# A nanobody against an Azospirillum DUF6538 domain-containing protein

Target sequence: MSSYLKRKGDRMVFRRRIPQSLIARFGRSKLAISLGDLGPRAARAKARALAAQSDELFSMVSRNLHLSPPK

Starting nanobody, numbered sequentially along the chain: QVQLVESGGGLVQAGGSLRLSCAASGFTFGNRLLWWYRQAPGKEREWVAAIHSALGFSWYADSVKGRFTISRDNAKNTVYLQMNSLKPEDTAVYYCNVVDRLSPNYDYSYWGQGTQVTVSA

Predicted structure:
Amino acid sequence: MSSYLKRKGDRMVFRRRIPQSLIARFGRSKLAISLGDLGPRAARAKARALAAQSDELFSMVSRNLHLSPPK
Amino acid sequence: QVQLVESGGGLVQAGGSLRLSCAASGFTFGNRLLWWYRQAPGKEREWVAAIHSALGFSWYADSVKGRFTISRDNAKNTVYLQMNSLKPEDTAVYYCNVVDRLSPNYDYSYWGQGTQVTVSA
């Protein structure tokens, strides 16, 4: 079960702590994405996909933190 | 073949607004990072705004936060930058950038040719 899934009233939210090294880059400490009124099974499936996608986001931003654009 | 084409630049007075577009061909946005960068004459290129196409998560450089809004339309394969309350220091060539993960250890960057934004006092 994903620990990133939070209930807010009738809606579910995906929330995940942003790694310390990236907080300044994103300007916030948590990634939060509303899942709307998805049912519990659909919300869990989406949360798993978002966890994998956010892992990749953090990895890509970390690798590109100091990249200069090609000229 | 991947191609990015920016448009929407121009000359505008301080306090004005412009909306930039970046149309992509040769791929779909999918699970990719979409960026706007800018480069003023004699300065290094700097990022201004970013959005993750799948997550819809966006973030901004401090210098533009609250004034610029990045968005995308995945059906049109287009990323946008709405620029409000423009200042002369926003004058630059603005570049669209898409970062694609080709393997776990390799990300590739695609760049457009840029669009000029000039903000007069």

Every structure and outcome here is a computer prediction, and none was measured.

## The binder's loops and the target's helices

We begin with W35D and R101E, which together gave a large predicted loss. The binder's Trp35 had rested against the target's Arg25, while Arg101 in CDR3 lay against Glu56 and Met60 and hydrogen-bonded to Ser59. The variant could not be placed reliably, but an acid at 101 may have been repelled by Glu56.

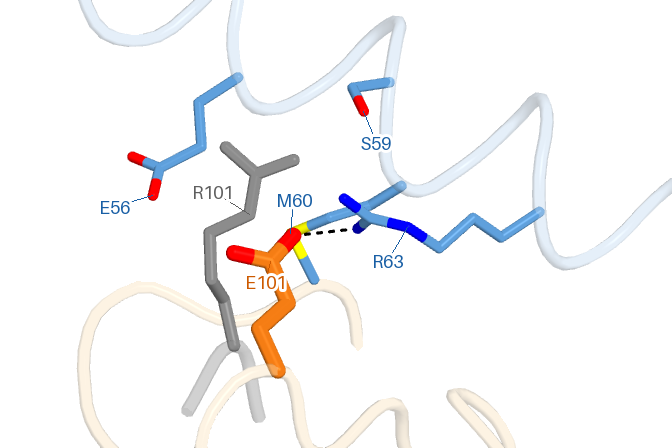
R101E near the target's Glu56, Ser59, Met60 and Arg63, with the old side chain gray, the new one orange and target residues blue. The close-ups each come from a single predicted structure, whose polar contacts are dashed; the text goes by what most predictions agree on, which may be fewer bonds.

Step 2 combined L55P, P104K and D107E, and the predicted loss was again large. The binder's Leu55 had covered the target's Ile33, Gln53 and Leu57. In CDR3, Pro104 had made a backbone hydrogen bond to the target's Arg63, and Asp107 a salt bridge to it. Glutamate kept that charge, but with no dependable model we cannot tell whether the bridge survived.

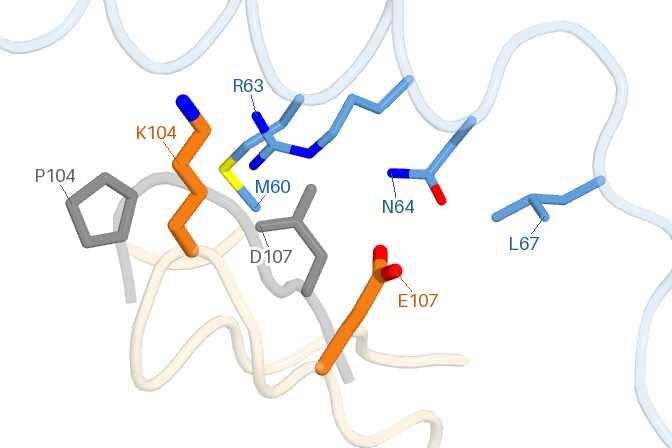
D107E and P104K, overlaid on the earlier pose, near the target's Met60, Arg63, Asn64 and Leu67.

A54S, L55K and Y106F came next, for a large predicted loss and an uncertain placement. The binder's Ala54 and Tyr106 had only grazed the target. That makes Lys55 the likeliest suspect, since it put a charge where leucine had met a largely nonpolar patch.

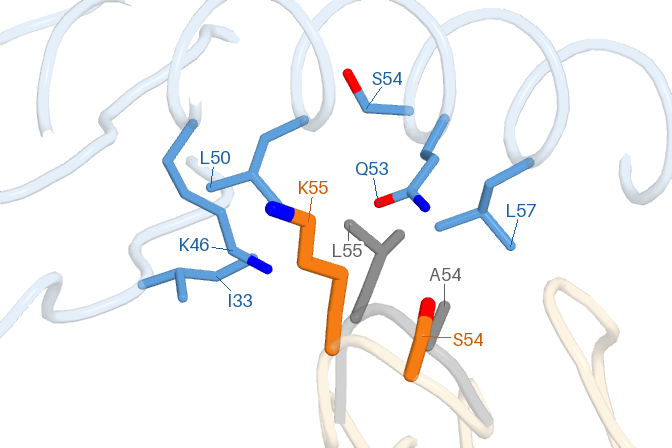
L55K and A54S, overlaid on the earlier pose, near the target's Ile33, Leu50, Gln53 and Leu57.

In step 4, L33F and W59E produced a large predicted loss. The binder's Leu33 had touched the target's Leu57 and Met60, and Trp59 had spread across Arg25, Phe26, Leu57 and Val61. No clear arrangement emerged. Glutamate would make a poor substitute for that broad ring, though phenylalanine might also have crowded its site.

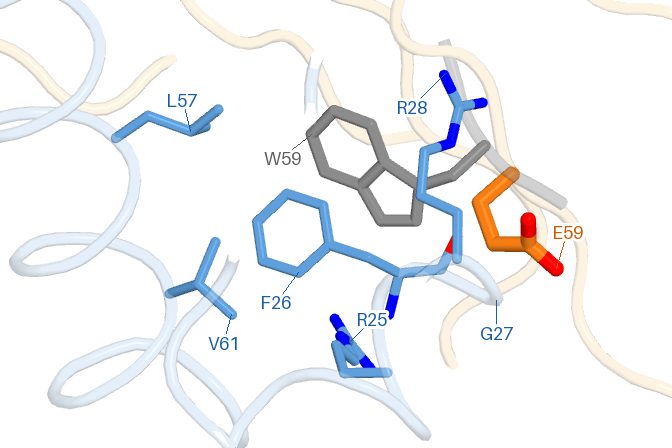
W59E near the target's Arg25, Phe26, Leu57 and Val61.

## Around the target's Arg28 and Glu56

Step 5, S58I with S103P, brought a predicted loss. The backbone hydrogen bond from the binder's Ser58 to the target's Arg28 disappeared, and neither new residue kept hold of the target. The binder shifted: its Gly56 took over the bond to Arg28, but its Phe57 came away from Arg28 and Leu31, and its Trp47 from Arg25. The new contacts apparently did not make up for the old.

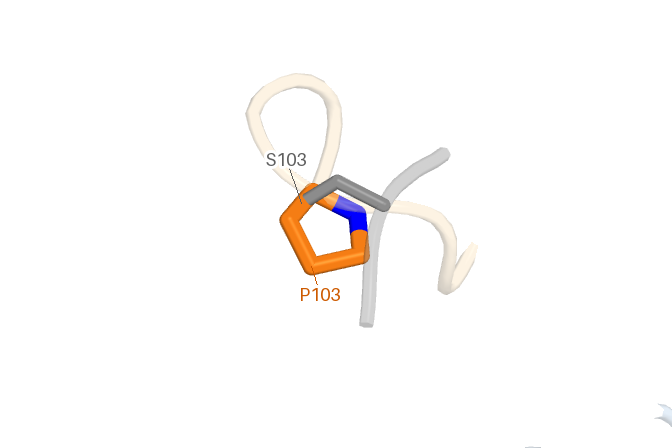
S103P, with the old binder overlaid on the new pose and no target residue close enough to draw.

With N31H, L55N and R101E, step 6 ended in a large predicted loss and no trustworthy structure. In CDR1, Asn31 had hydrogen-bonded to the target's Glu56, so two swaps disturbed partners of the same acid. The third made the binder's nonpolar position 55 polar. Any of them could have mattered.

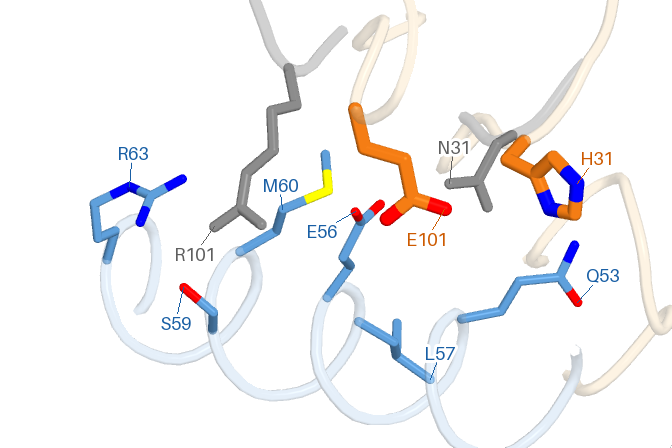
R101E and N31H, overlaid on the earlier pose, near the target's Glu56, Ser59, Met60 and Arg63.

R101F, P104G and D107G followed, and the result was a large predicted loss. These swaps removed the binder's positive charge beside the target's Glu56 and its negative charge beside Arg63. The glycines may also have loosened CDR3, although the modelled complex was too uncertain to show it.

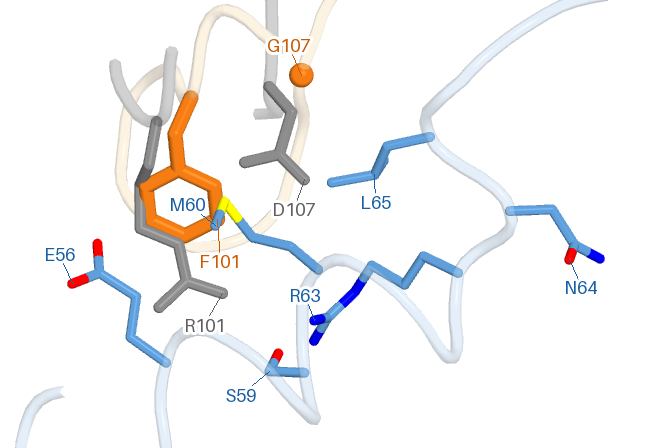
R101F and D107G near the target's Glu56, Met60, Arg63 and Asn64.

Step 8 paired L33V with F57Y, at a predicted loss. The binder's Tyr57 kept phenylalanine's contacts with the target's Phe26 and Leu31 and now hydrogen-bonded to Arg28. The shorter Val33 still reached the target's Met60 but no longer Leu57, and the binder's Arg101 slipped off Met60. Thinner coverage of this helix may have outweighed the new bond and the contacts added at Val61 and Asn64.

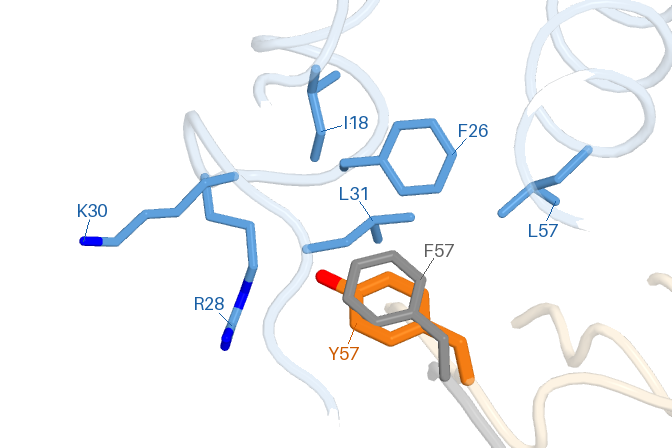
F57Y near the target's Phe26, Arg28 and Leu31.

Step 9 paired H52Y with R101K, for a predicted gain. In CDR2, Tyr52 lay against the target's Leu57, as histidine had. Lys101 formed a salt bridge with the target's Glu56 and avoided arginine's close approach to the like-charged Arg63. Elsewhere, the binder's Tyr37 gained a hydrogen bond to the target's Arg25, while its Ser58 lost the one to Arg28. Better charge pairing is a plausible explanation, but neither swap was tested alone. Both stayed in the running best.

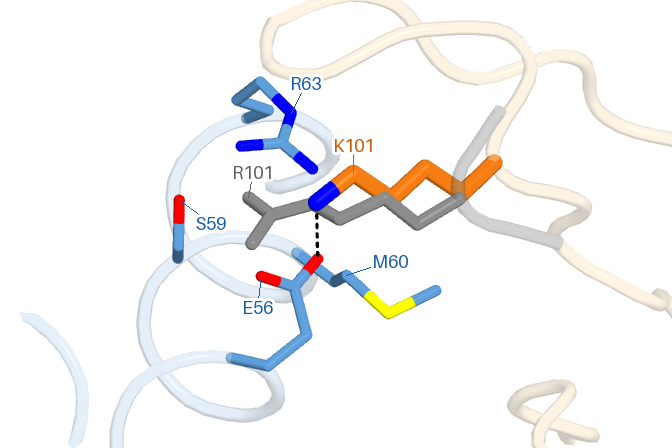
R101K near the target's Glu56, Ser59, Met60 and Arg63.

On that background, A54P, L55I and F57Y delivered a predicted gain, and all three were carried forward. The binder's Pro54 brushed the target's Gln53 and may have stiffened CDR2. Ile55 covered less than leucine had, keeping the target's Leu50 and Gln53. Tyr57 hydrogen-bonded to the target's Arg28 and lay against Leu31 and Ile33, leaving Phe26. Notice that F57Y had also been part of step 8, so its value cannot be separated from its companions.

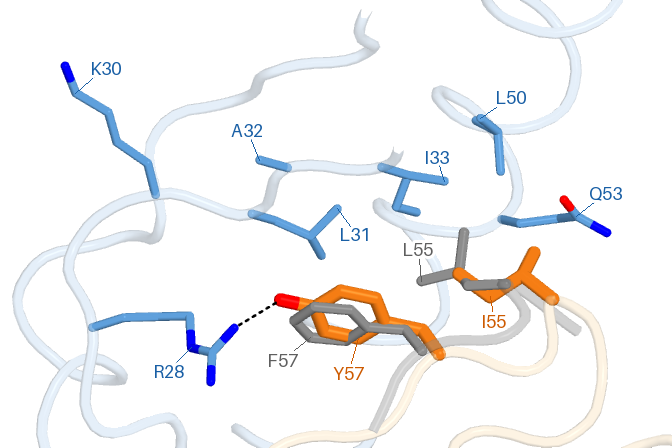
L55I and F57Y near the target's Arg28, Leu31, Ile33, Leu50 and Gln53.

## CDR3 and the target's Met60 to Leu67

Step 11 introduced V99I, D100V and Y108E, a predicted gain that became the running best. The binder's Val99 had touched only the target's Met60, whereas the larger isoleucine also reached Asn64 and Leu67, suggesting a fuller fit. Binder positions 100 and 108 had no lasting contact before or after, though they could have affected the loop's shape.

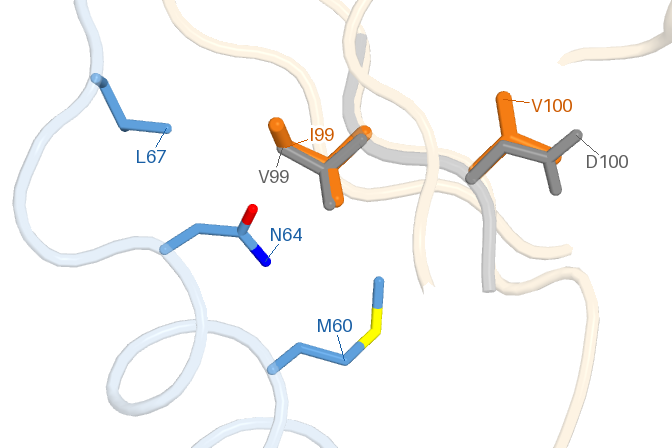
V99I and D100V near the target's Met60, Asn64 and Leu67.

N105G with S109N left predicted binding essentially unchanged. The binder's Gly105 skimmed the target's Arg63, as asparagine had, and Asn109 made only glancing contact with Asn64 and Leu67. Such marginal contacts seemed to count for little, and the swaps were not kept.

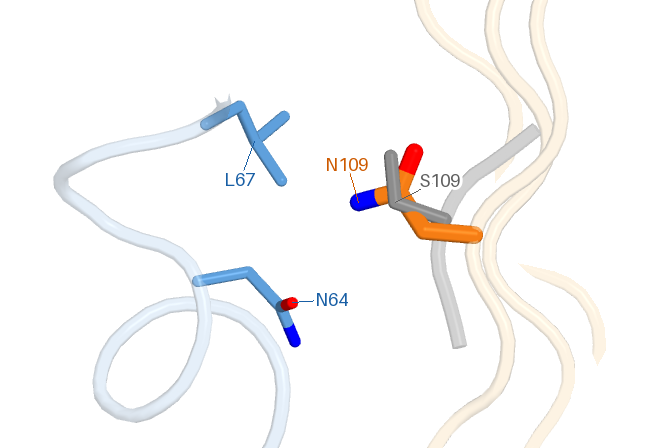
S109N near the target's Asn64 and Leu67.

In step 13, S58T, L102V and N105G made no appreciable predicted difference either. The binder's Thr58 came just within reach of the target's Arg28, position 102 stayed clear, and Gly105 remained at the fringe of Arg63. The running best stood.

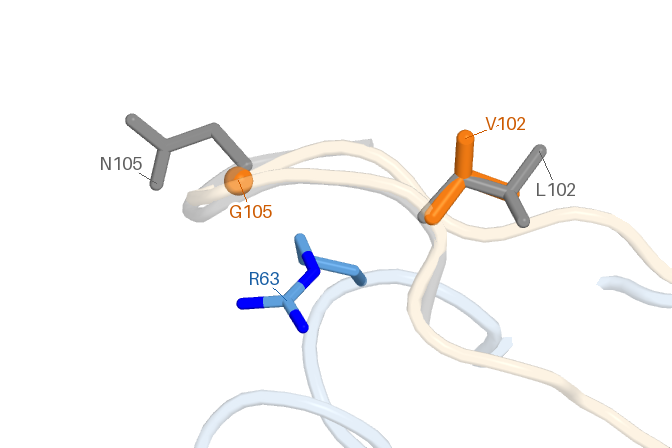
N105G and L102V, with the target's Arg63.

## The binder's Asp107 and the other loop contacts

K101D and D107Y, in step 14, caused a large predicted loss. The binder's Lys101 had been paired with the target's Glu56, and Asp107 with Arg63, along with a hydrogen bond to Asn64. Neither replacement could preserve its salt bridge, which may be why the variant found no convincing placement.

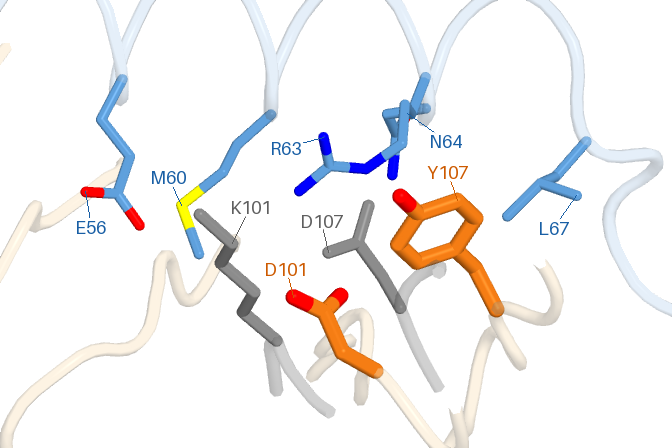
D107Y and K101D near the target's Glu56, Met60, Arg63 and Asn64.

Step 15 tried Y52E, Y57E and D107V, with a large predicted loss. The binder's Tyr52 had covered the target's Leu57 and Met60, and Tyr57 had covered Leu31 and Ile33. The complex was unresolved, but glutamates would suit these greasy surfaces poorly, and valine offered no charge for the target's Arg63.

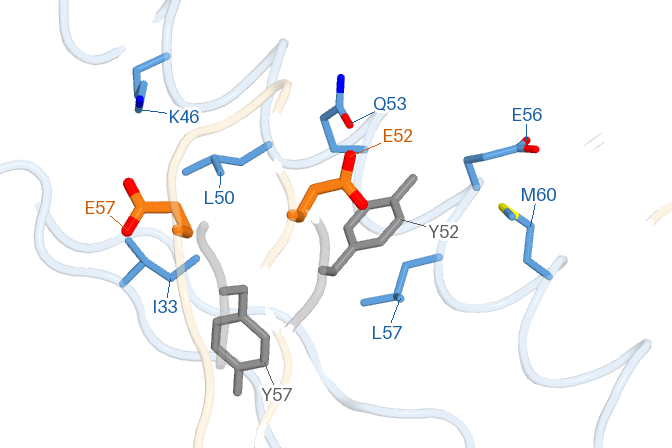
Y57E and Y52E near the target's Ile33, Gln53, Leu57 and Met60.

For I55P, N105V and D107G, the prediction was a large loss, with no firm picture of the complex. Proline replaced the binder side chain lying against the target's Leu50 and Gln53 and may have bent CDR2. Glycine removed the acid facing the target's Arg63, while binder position 105 had been peripheral.

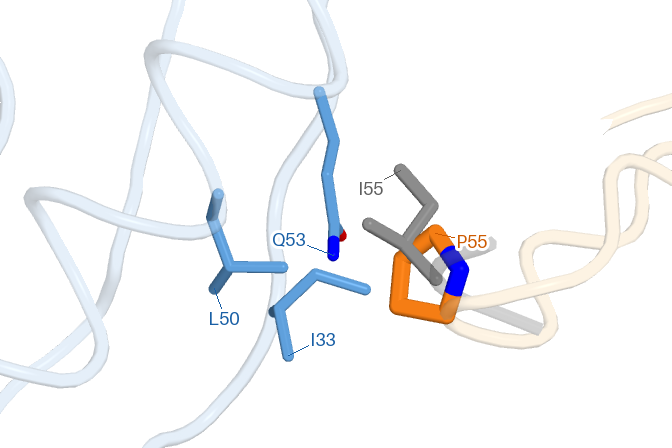
I55P near the target's Ile33, Leu50 and Gln53.

Step 17 combined L33I, Y57W and D107P and gave a large predicted loss. The binder's Ile33 added contact with the target's Leu57, and Trp57 spread over Phe26, Arg28, Leu31 and Leu57, but without tyrosine's hydrogen bond. Pro107 gave up the salt bridge to the target's Arg63 and the bond to Asn64, and the binder's Lys101 no longer nestled against Glu56. Extra nonpolar contact apparently could not offset those changes.

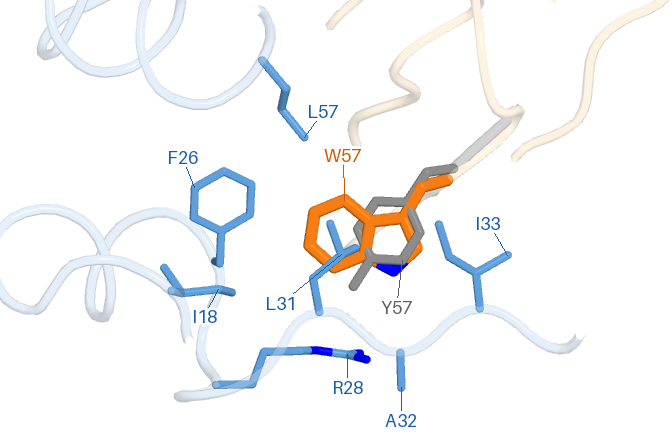
Y57W near the target's Phe26, Arg28, Leu31 and Leu57.

## The whole interface

The best design overall came from step 11 and carried H52Y, A54P, L55I, F57Y, V99I, D100V, R101K and Y108E. It showed a large predicted gain over the start, with an interface modelled at moderate confidence.

Final sequence: QVQLVESGGGLVQAGGSLRLSCAASGFTFGNRLLWWYRQAPGKEREWVAAIYSPIGYSWYADSVKGRFTISRDNAKNTVYLQMNSLKPEDTAVYYCNVIVKLSPNYDESYWGQGTQVTVSA

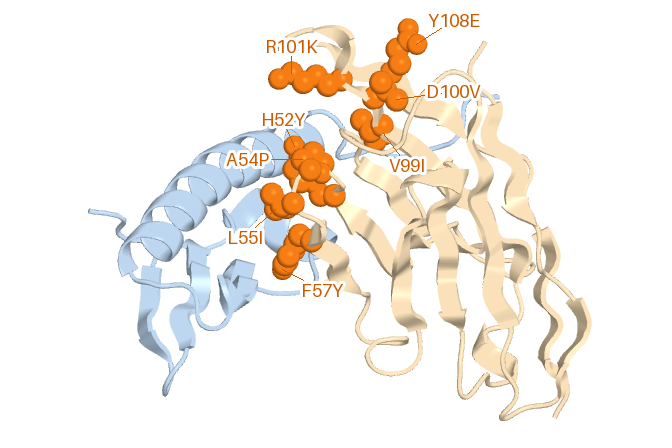
The final complex, with the target pale blue, the binder pale orange and the side chains that differ from the start as orange spheres.

So what does this target want? The predictions favor nonpolar and aromatic cover for its exposed hydrophobic residues. That means binder Leu33 and Tyr52 around the target's Leu57 and Met60, Ile55 at Leu50, and Ile99 between Met60 and Leu67. It also means Tyr57 on the target's Leu31 and Ile33, with a hydrogen bond to Arg28.

They favor keeping the binder's Trp35, Tyr37, Trp47 and Trp59 around the target's Arg25 and Phe26, and its framework Arg45 and Trp111 by Pro69. In CDR3 they favor complementary charges: lysine at 101 for the target's Glu56, and aspartate at 107 for Arg63.

They argue against acids at binder positions 35, 52, 57, 59 and 101, and against proline or polar side chains at 55. Every variant that replaced Asp107 suffered a large predicted loss, even with glutamate. Because the swaps always came in groups, these preferences remain inferences about each position.